# Mutating an antibody Fv against a LysR family regulator

The target was a LysR family transcriptional regulator from Gammaproteobacteria.

Target sequence: MQHELSAISIFVTVVEAGSFVKAAEQLHLTRSAISKNIARLEDQLGVALFKRTTRSLSMTDEGALFYEHSRRALSEISVHDKFHRTLILSGFCLLKIAKIS

Starting Fv, with each chain numbered sequentially: VH: DVQLQESGPSLVKPSQTLSLTCSVTGDSINMGFWSWIRKFPGNRLEYMGYVVGGDYTNYNPSLKSRISITRDTSKNQYYLDLNSVTTEDTATYYCANLYQLYWGQGTLVTVSA VL: DIVLTQSPATLSVTPGNSVSLSCRASQSVYYDLHWYQQKSHESPRLLIKAASTRMSGIPSRFSGSGSGTDFTLSINSVETEDFGMYFCQQHYRTPYTFGGGTKLEIK

Co-folded model of the target and the binder:
Amino acid sequence: MQHELSAISIFVTVVEAGSFVKAAEQLHLTRSAISKNIARLEDQLGVALFKRTTRSLSMTDEGALFYEHSRRALSEISVHDKFHRTLILSGFCLLKIAKIS
Amino acid sequence: DVQLQESGPSLVKPSQTLSLTCSVTGDSINMGFWSWIRKFPGNRLEYMGYVVGGDYTNYNPSLKSRISITRDTSKNQYYLDLNSVTTEDTATYYCANLYQLYWGQGTLVTVSA
Amino acid sequence: DIVLTQSPATLSVTPGNSVSLSCRASQSVYYDLHWYQQKSHESPRLLIKAASTRMSGIPSRFSGSGSGTDFTLSINSVETEDFGMYFCQQHYRTPYTFGGGTKLEIK
């Protein structure tokens, strides 16, 4: 549960920073730790959020959709912080939102 | 330093397609949400849409049948096509990333006969 | 669409005085409200992200507050360089919408 929220926050930071390197600097984490958290999130969702090639990193269409829903969910959690664990425990709601659009 | 620059015609005739290019330097467009925003006479701003990832786009529903936003990652450019323009499409067109941290300088496009 | 209503439409102020600009959303946008400044013949500049986060390089006299539907941009001790247009933008749900703007002008 706590790891899922952390992984979602890391994912949002990577997208907003524009690179794993910049996100690592902002979060005071290693690039390896960021990659591990993103991989865990992708495994839980059953979809790739990024495309990795030998030369570049880009976001998948699923990643773009999941970002939009994740950013909204994090903003909503900030307002209703006593319910944030319920949203995380209901991980199927986030997955359902990501799949609907 | 990231820079965005719009290019394209400043005058388009009604019923034609308005086509603009945004050239991005200092960062790759492979990541991020690359958008078009326009400002009408009278200072009203309108979000038009964005492109991200492979083919994922999000368009303002007010433009849905007329707009296309595409990208070319090899040139680090993305594009706006707005079909069937009218004089009401006269505006200053800006390219910007999703956070609007970086905006292009804007290009005025006038639609008139 | 989420409608953002900015008030007042025009705000006349003597430099050195403080002002507050209002932005009201037709439905909750939580904290996803941004403030932009646009001076004549310039591109918009992001001042405040996510209701209250001041962007790097923005003077400390600018501050943002609010959540949900009611948001305020405050400018303490207005300077002559601050005159221009101010827009709020919601970034909670597409289509991302802008307010109609507040013109800040010298009194």

Every structure and binding outcome here came from computation, and none from experiment.

## The heavy-chain loops and light CDR3

Step 1 put alanine in place of heavy Val52, threonine in place of heavy Asp55, aspartate in place of light His91 and leucine in place of light Thr94. Computed binding went up, and this became the template for further mutations. Heavy Thr55 hydrogen-bonded to target Asp61, which the like-charged aspartate had only grazed, and light Asp91 added a salt bridge to target Arg71. Heavy Ala52 and light Leu94 made little contact, so better charge matching probably helped, though no mutation was isolated.

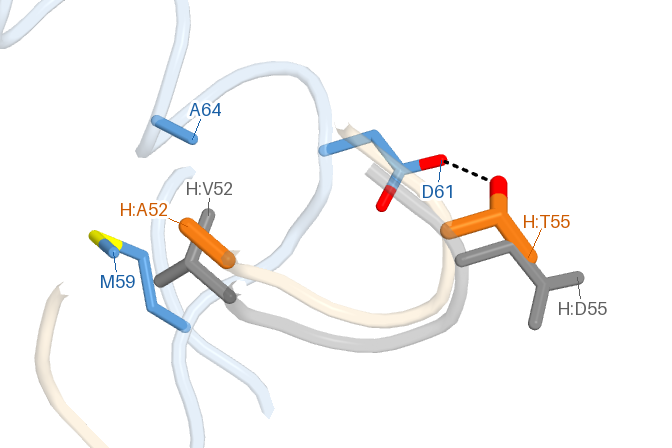
Alanine and threonine in place of heavy Val52 and Asp55 near target Met59, Asp61 and Ala64, with old side chains gray, new ones orange and target residues blue. Only one of the repeated predictions is pictured each time, with dashes for its possible hydrogen bonds; the text goes by what most predictions agree on, which may be fewer bonds.

Step 2 tried isoleucine, threonine and valine in place of heavy Phe33, Tyr50 and Tyr56, with isoleucine in place of light Leu94. The modelled interaction got weaker. Heavy Ile33 still reached target Val15 and Tyr67 but missed Met59 and Ala64, suggesting that it covered this hydrophobic patch less fully than the ring. Heavy position 50 also lost its hydrogen bond to target Glu68.

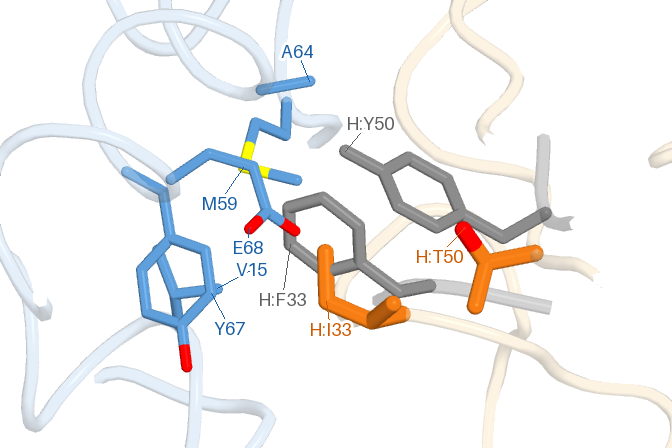
Isoleucine and threonine in place of heavy Phe33 and Tyr50, with target Val15, Met59, Tyr67 and Glu68.

Step 3 put phenylalanine in place of heavy Asn30, heavy Tyr50 and light Tyr96, and asparagine in place of heavy Tyr56. This was predicted to impair binding severely. The hydroxyls that had bonded to target Glu68 were gone, and the Fv settled in a different orientation, making blame hard to assign.

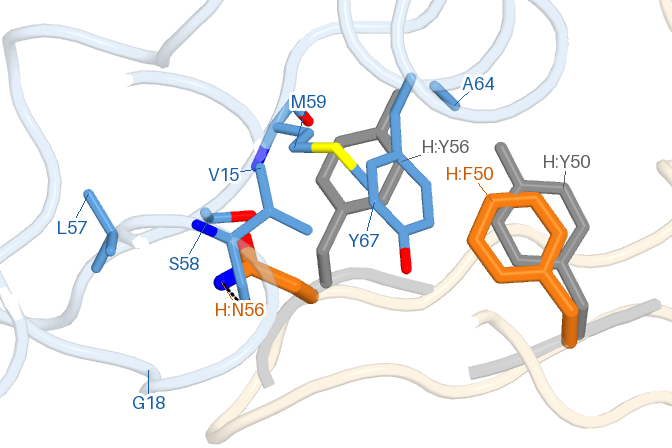
Asparagine and phenylalanine in place of heavy Tyr56 and Tyr50 near target Val15, Met59 and Tyr67, with the old binder laid onto the new pose.

Step 4 introduced threonine in place of heavy Asn30 and histidine in place of heavy Tyr99. The pair was expected to enhance affinity and was carried into the template. Heavy Thr30 kept the backbone pairing with target Met59 and added a hydrogen bond to the backbone of target Leu57. Heavy His99 bonded to target Tyr67 instead of Arg71 and rested against Glu16, while neighbouring heavy Gln100 gained a bond to the backbone of target Ala17.

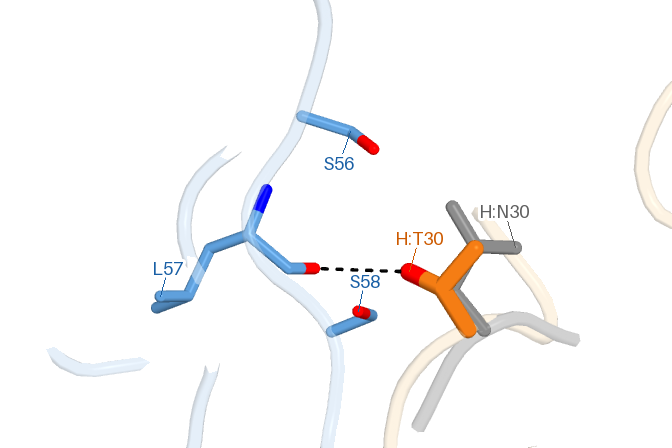
Threonine in place of heavy Asn30, beside target Ser56, Leu57 and Ser58.

## The light-chain tyrosines

Step 5 placed arginine and lysine in place of light Tyr30 and Tyr92. Computed binding was essentially unchanged, and the template stayed. Light Lys92 formed a salt bridge with target Glu76, and light Arg30 bonded to the backbone of target Ser75. These gains may have been offset by losing the aromatic packing and the salt bridge from light Asp32 to target Arg71.

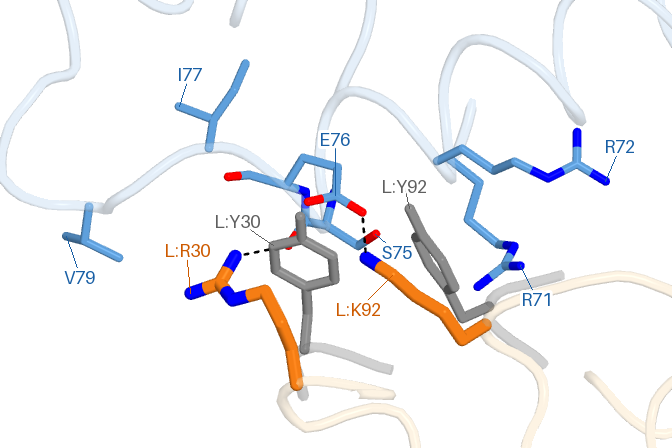
Lysine and arginine in place of light Tyr92 and Tyr30, with target Arg72, Ser75, Glu76 and Val79.

Step 6 combined serine and histidine in place of heavy Thr55 and Tyr102 with glutamate and aspartate in place of light Tyr30 and Tyr96. The modelled interaction got much weaker. Heavy Ser55 preserved the bonds to target Asp61, but light Glu30 lost contact with target Glu76, and light Asp96 with target Glu68. Each new acid replaced a tyrosine facing a target acid, so repulsion was a plausible cause.

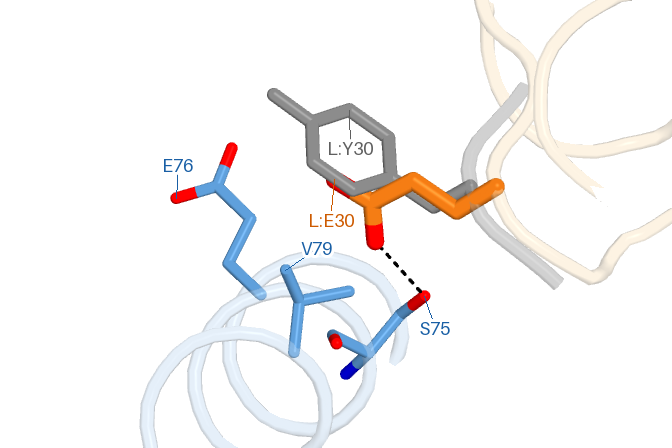
Glutamate in place of light Tyr30, near target Ser75, Glu76 and Val79.

## Heavy CDR2 and target Asp61 to Glu68

Step 7, isoleucine in place of heavy Thr30 and lysine in place of heavy Tyr56, was expected to reduce affinity. Heavy Ile30 still touched target Ser58 but lost the hydrogen bonds to the Leu57 and Met59 backbone. Heavy Lys56 gave up contact with target Leu65 and found no salt bridge in return.

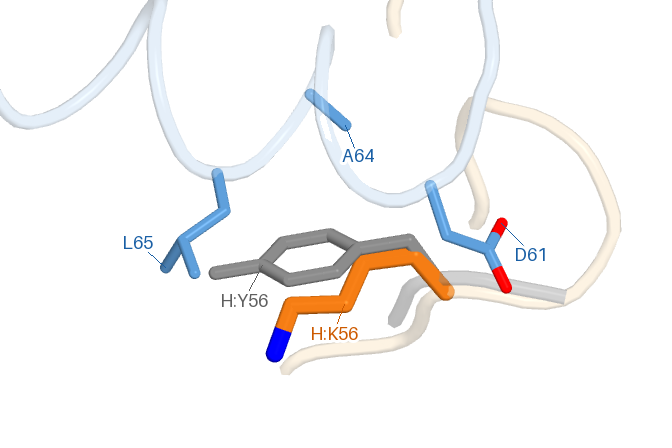
Lysine in place of heavy Tyr56, with target Asp61, Ala64 and Leu65.

Step 8 used glycine in place of heavy Thr55 and leucine in place of light Lys49. Computed binding went down. Target Asp61 lost its hydrogen bonds from heavy positions 54 and 55. The light framework lysine had hardly touched the target, so the missing hydroxyl and a more flexible loop seemed the likelier explanation.

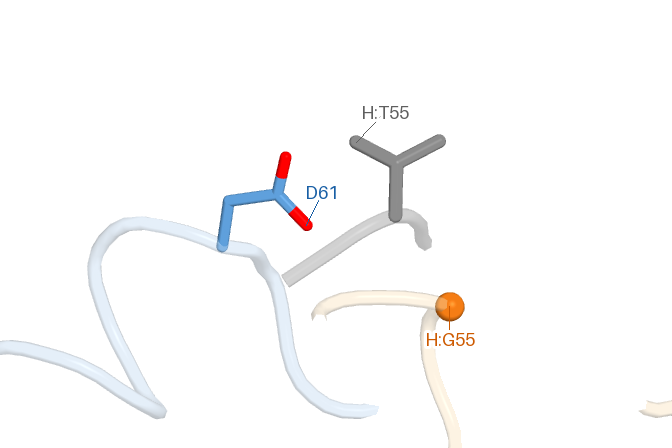
Glycine in place of heavy Thr55, beside target Asp61.

With phenylalanine in place of heavy Tyr50 and arginine in place of heavy Tyr56, step 9 left the modelled interaction about as strong and was not kept. Target Glu68 gained a salt bridge from the arginine but lost hydrogen bonds from heavy position 50 and light Tyr96, apparently an even exchange.

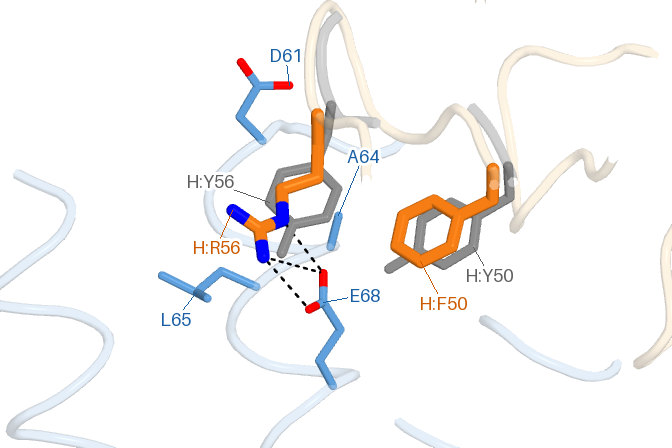
Arginine and phenylalanine in place of heavy Tyr56 and Tyr50, with target Asp61, Ala64, Leu65 and Glu68.

With alanine in place of heavy Tyr50 and histidine in place of heavy Tyr56, step 10 was predicted to improve binding and became the template. Heavy His56 retained the tyrosine's contacts with target Asp61, Ala64 and Leu65 and added a hydrogen bond to Glu68. That glutamate lost its bonds to heavy position 50 and light Tyr96, but gained one from heavy Asn58, plus packing from heavy Phe33 and light Leu94. The alanine, itself out of contact, may have made room for this arrangement.

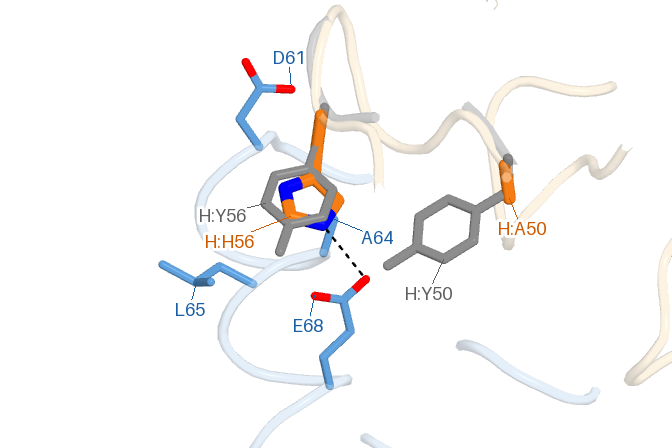
Histidine and alanine in place of heavy Tyr56 and Tyr50, with target Asp61, Ala64, Leu65 and Glu68.

## The hydrophobic patch and its polar surroundings

Step 11 put phenylalanine in place of heavy His99 and glutamate in place of light Tyr31. Computed binding went down sharply. The phenylalanine still touched target Glu16 but had no polar group to bond with Tyr67, and light Glu31 lost the packing against target Val79. Heavy His56 and Gln100 also lost bonds, suggesting a wider disturbance.

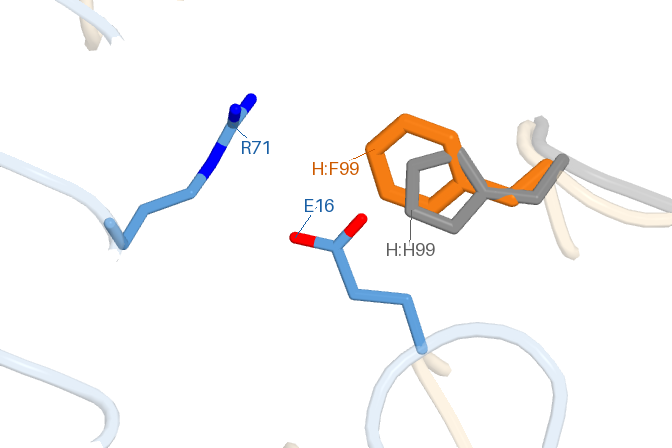
Phenylalanine in place of heavy His99 near target Glu16 and Arg71, with the old binder laid onto the new pose.

Step 12 paired asparagine in place of heavy Gly54 with glycine in place of light Asp32, and the modelled interaction got weaker. Heavy Asn54 kept the backbone bond to target Asp61. The cost more likely came from removing the light-chain carboxylate, which had formed a salt bridge with target Arg71 and a hydrogen bond with Ser75.

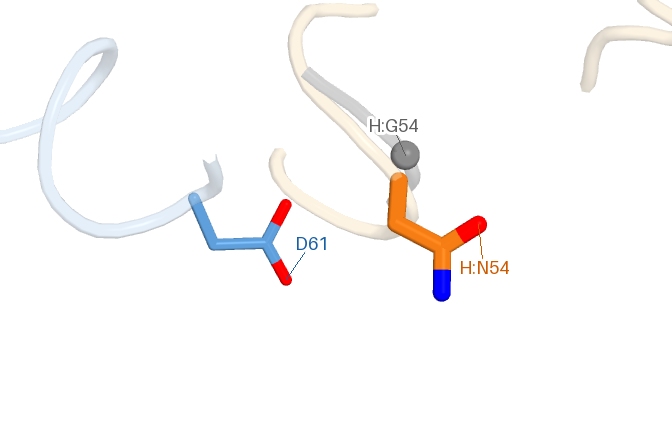
Asparagine in place of heavy Gly54, beside target Asp61.

Tyrosine in place of both heavy Phe33 and heavy Thr55, in step 13, was predicted to impair binding. Heavy Tyr33 gained hydrogen bonds to target Glu68 and the Ala64 backbone but left Val15 and Met59, while heavy Asn58 lost its bond to that glutamate. Heavy Tyr55 held target Asp61 through its backbone alone, its hydroxyl presumably too far out to substitute for threonine's.

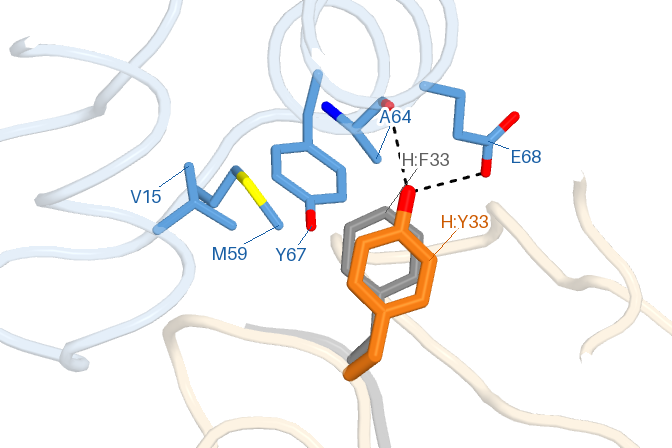
Tyrosine in place of heavy Phe33, with target Val15, Met59, Ala64, Tyr67 and Glu68.

Step 14 brought histidine in place of heavy Phe33 and serine in place of light Asp91. These were expected to reduce affinity greatly. The smaller, more polar histidine lost the packing across target Val15, Met59, Ala64 and Tyr67 and only brushed Glu68. Light Ser91 kept a backbone bond to target Arg71 but could not form the salt bridge. Backbone bonds from heavy Thr30, Gly54 and His56 also disappeared.

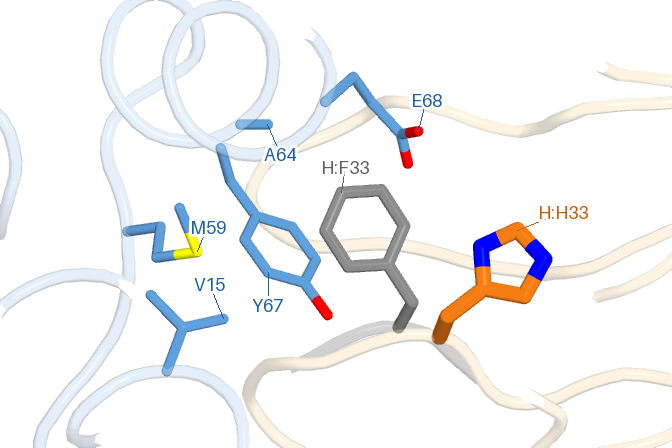
Histidine in place of heavy Phe33, with target Val15, Met59, Ala64, Tyr67 and Glu68.

Step 15 tried histidine in place of heavy Met31 and valine in place of heavy Ala52. The modelled interaction became far weaker. The methionine had nestled among target Val14, Gly18, Phe50, Leu57, Ser58 and Met59; the histidine instead met target Glu16 and Arg71 in a changed binding orientation. Since the starting design had accommodated the valine, losing the flexible, nonpolar methionine was the stronger suspect.

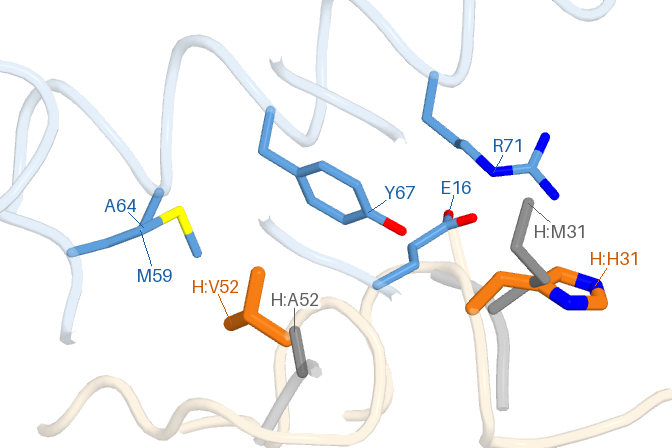
Histidine and valine in place of heavy Met31 and Ala52 near target Glu16, Met59, Ala64 and Arg71, with the old binder laid onto the new pose.

## The CDR1 and CDR3 loops of both chains

Step 16 put isoleucine in place of heavy Thr30, and tryptophan, histidine and phenylalanine in place of light Tyr30, Tyr31 and Tyr92. Computed binding went down. As in step 7, heavy Ile30 lost the bonds to the target backbone. Light Trp30 preserved the existing packing, but light His31 no longer reached target Val79, and light Phe92 lacked the hydroxyl that had bonded to target Glu76.

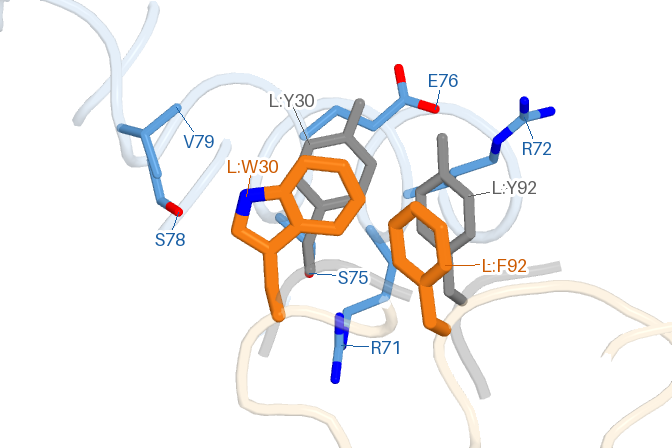
Phenylalanine and tryptophan in place of light Tyr92 and Tyr30, with target Arg72, Ser75, Glu76 and Val79.

Step 17 restored tyrosine in place of heavy His99 and threonine in place of light Leu94, which was predicted to impair binding. Heavy Tyr99 lay against target Glu16 and Tyr67 without histidine's hydrogen bond, suggesting that the shorter polar ring fitted better. Light Thr94 lost contact with target Glu68, and heavy Tyr102 lost a bond to target Lys22.

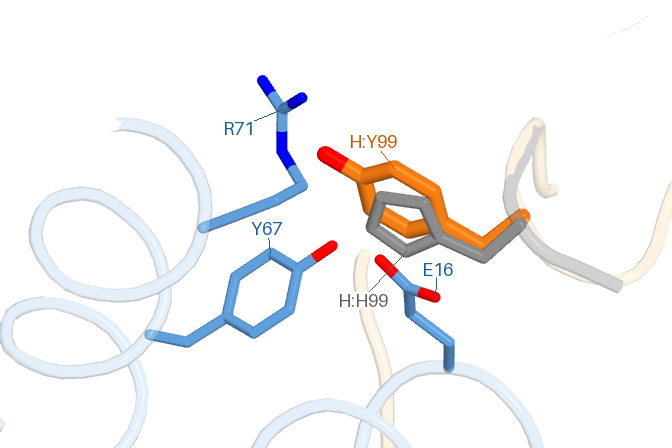
Tyrosine in place of heavy His99, with target Glu16, Tyr67 and Arg71.

Step 18 combined glycine in place of heavy Asp27 with tyrosine in place of heavy Phe33 and was expected to reduce affinity. The glycine removed a salt bridge to target Lys22. Heavy Tyr33 kept its packing this time and added hydrogen bonds, but heavy Asn58 again lost its bond to target Glu68, hinting at competition for that carboxylate.

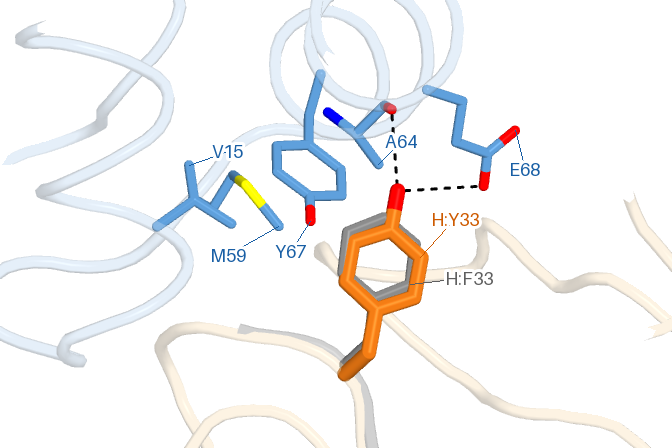
Tyrosine in place of heavy Phe33, among target Val15, Met59, Ala64, Tyr67 and Glu68.

## The whole interface

The step 10 template was the best overall, with a modelled interaction far stronger than at the start. It carried heavy Thr30, Ala50, Ala52, Thr55, His56 and His99, plus light Asp91 and Leu94.

Final sequence: VH: DVQLQESGPSLVKPSQTLSLTCSVTGDSITMGFWSWIRKFPGNRLEYMGAVAGGTHTNYNPSLKSRISITRDTSKNQYYLDLNSVTTEDTATYYCANLHQLYWGQGTLVTVSA VL: DIVLTQSPATLSVTPGNSVSLSCRASQSVYYDLHWYQQKSHESPRLLIKAASTRMSGIPSRFSGSGSGTDFTLSINSVETEDFGMYFCQQDYRLPYTFGGGTKLEIK

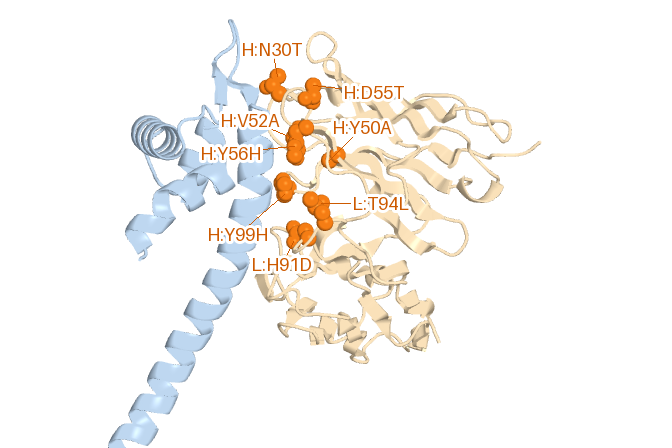
The final complex, with the target pale blue, the binder pale orange and side chains that differ from the start as orange spheres.

Because mutations always came in groups, preferences at single positions remained inferences. The predictions favored nonpolar heavy Met31 and Phe33 on the patch around target Met59, surrounded by compact hydrogen-bonding residues: heavy Thr30 for the target backbone, heavy Thr55 for target Asp61, heavy His56 and Asn58 for target Glu68, and heavy His99 for target Tyr67. They also favored acids facing target bases, with light Asp32 and Asp91 at Arg71 and heavy Asp27 at Lys22, and light-chain tyrosines along target Glu76 and Val79.

They disfavored histidine on the hydrophobic patch, acids facing target Glu68 or Glu76, and removal of the anchoring hydroxyls and carboxylates. New salt bridges that came at the expense of existing contacts brought no predicted gain.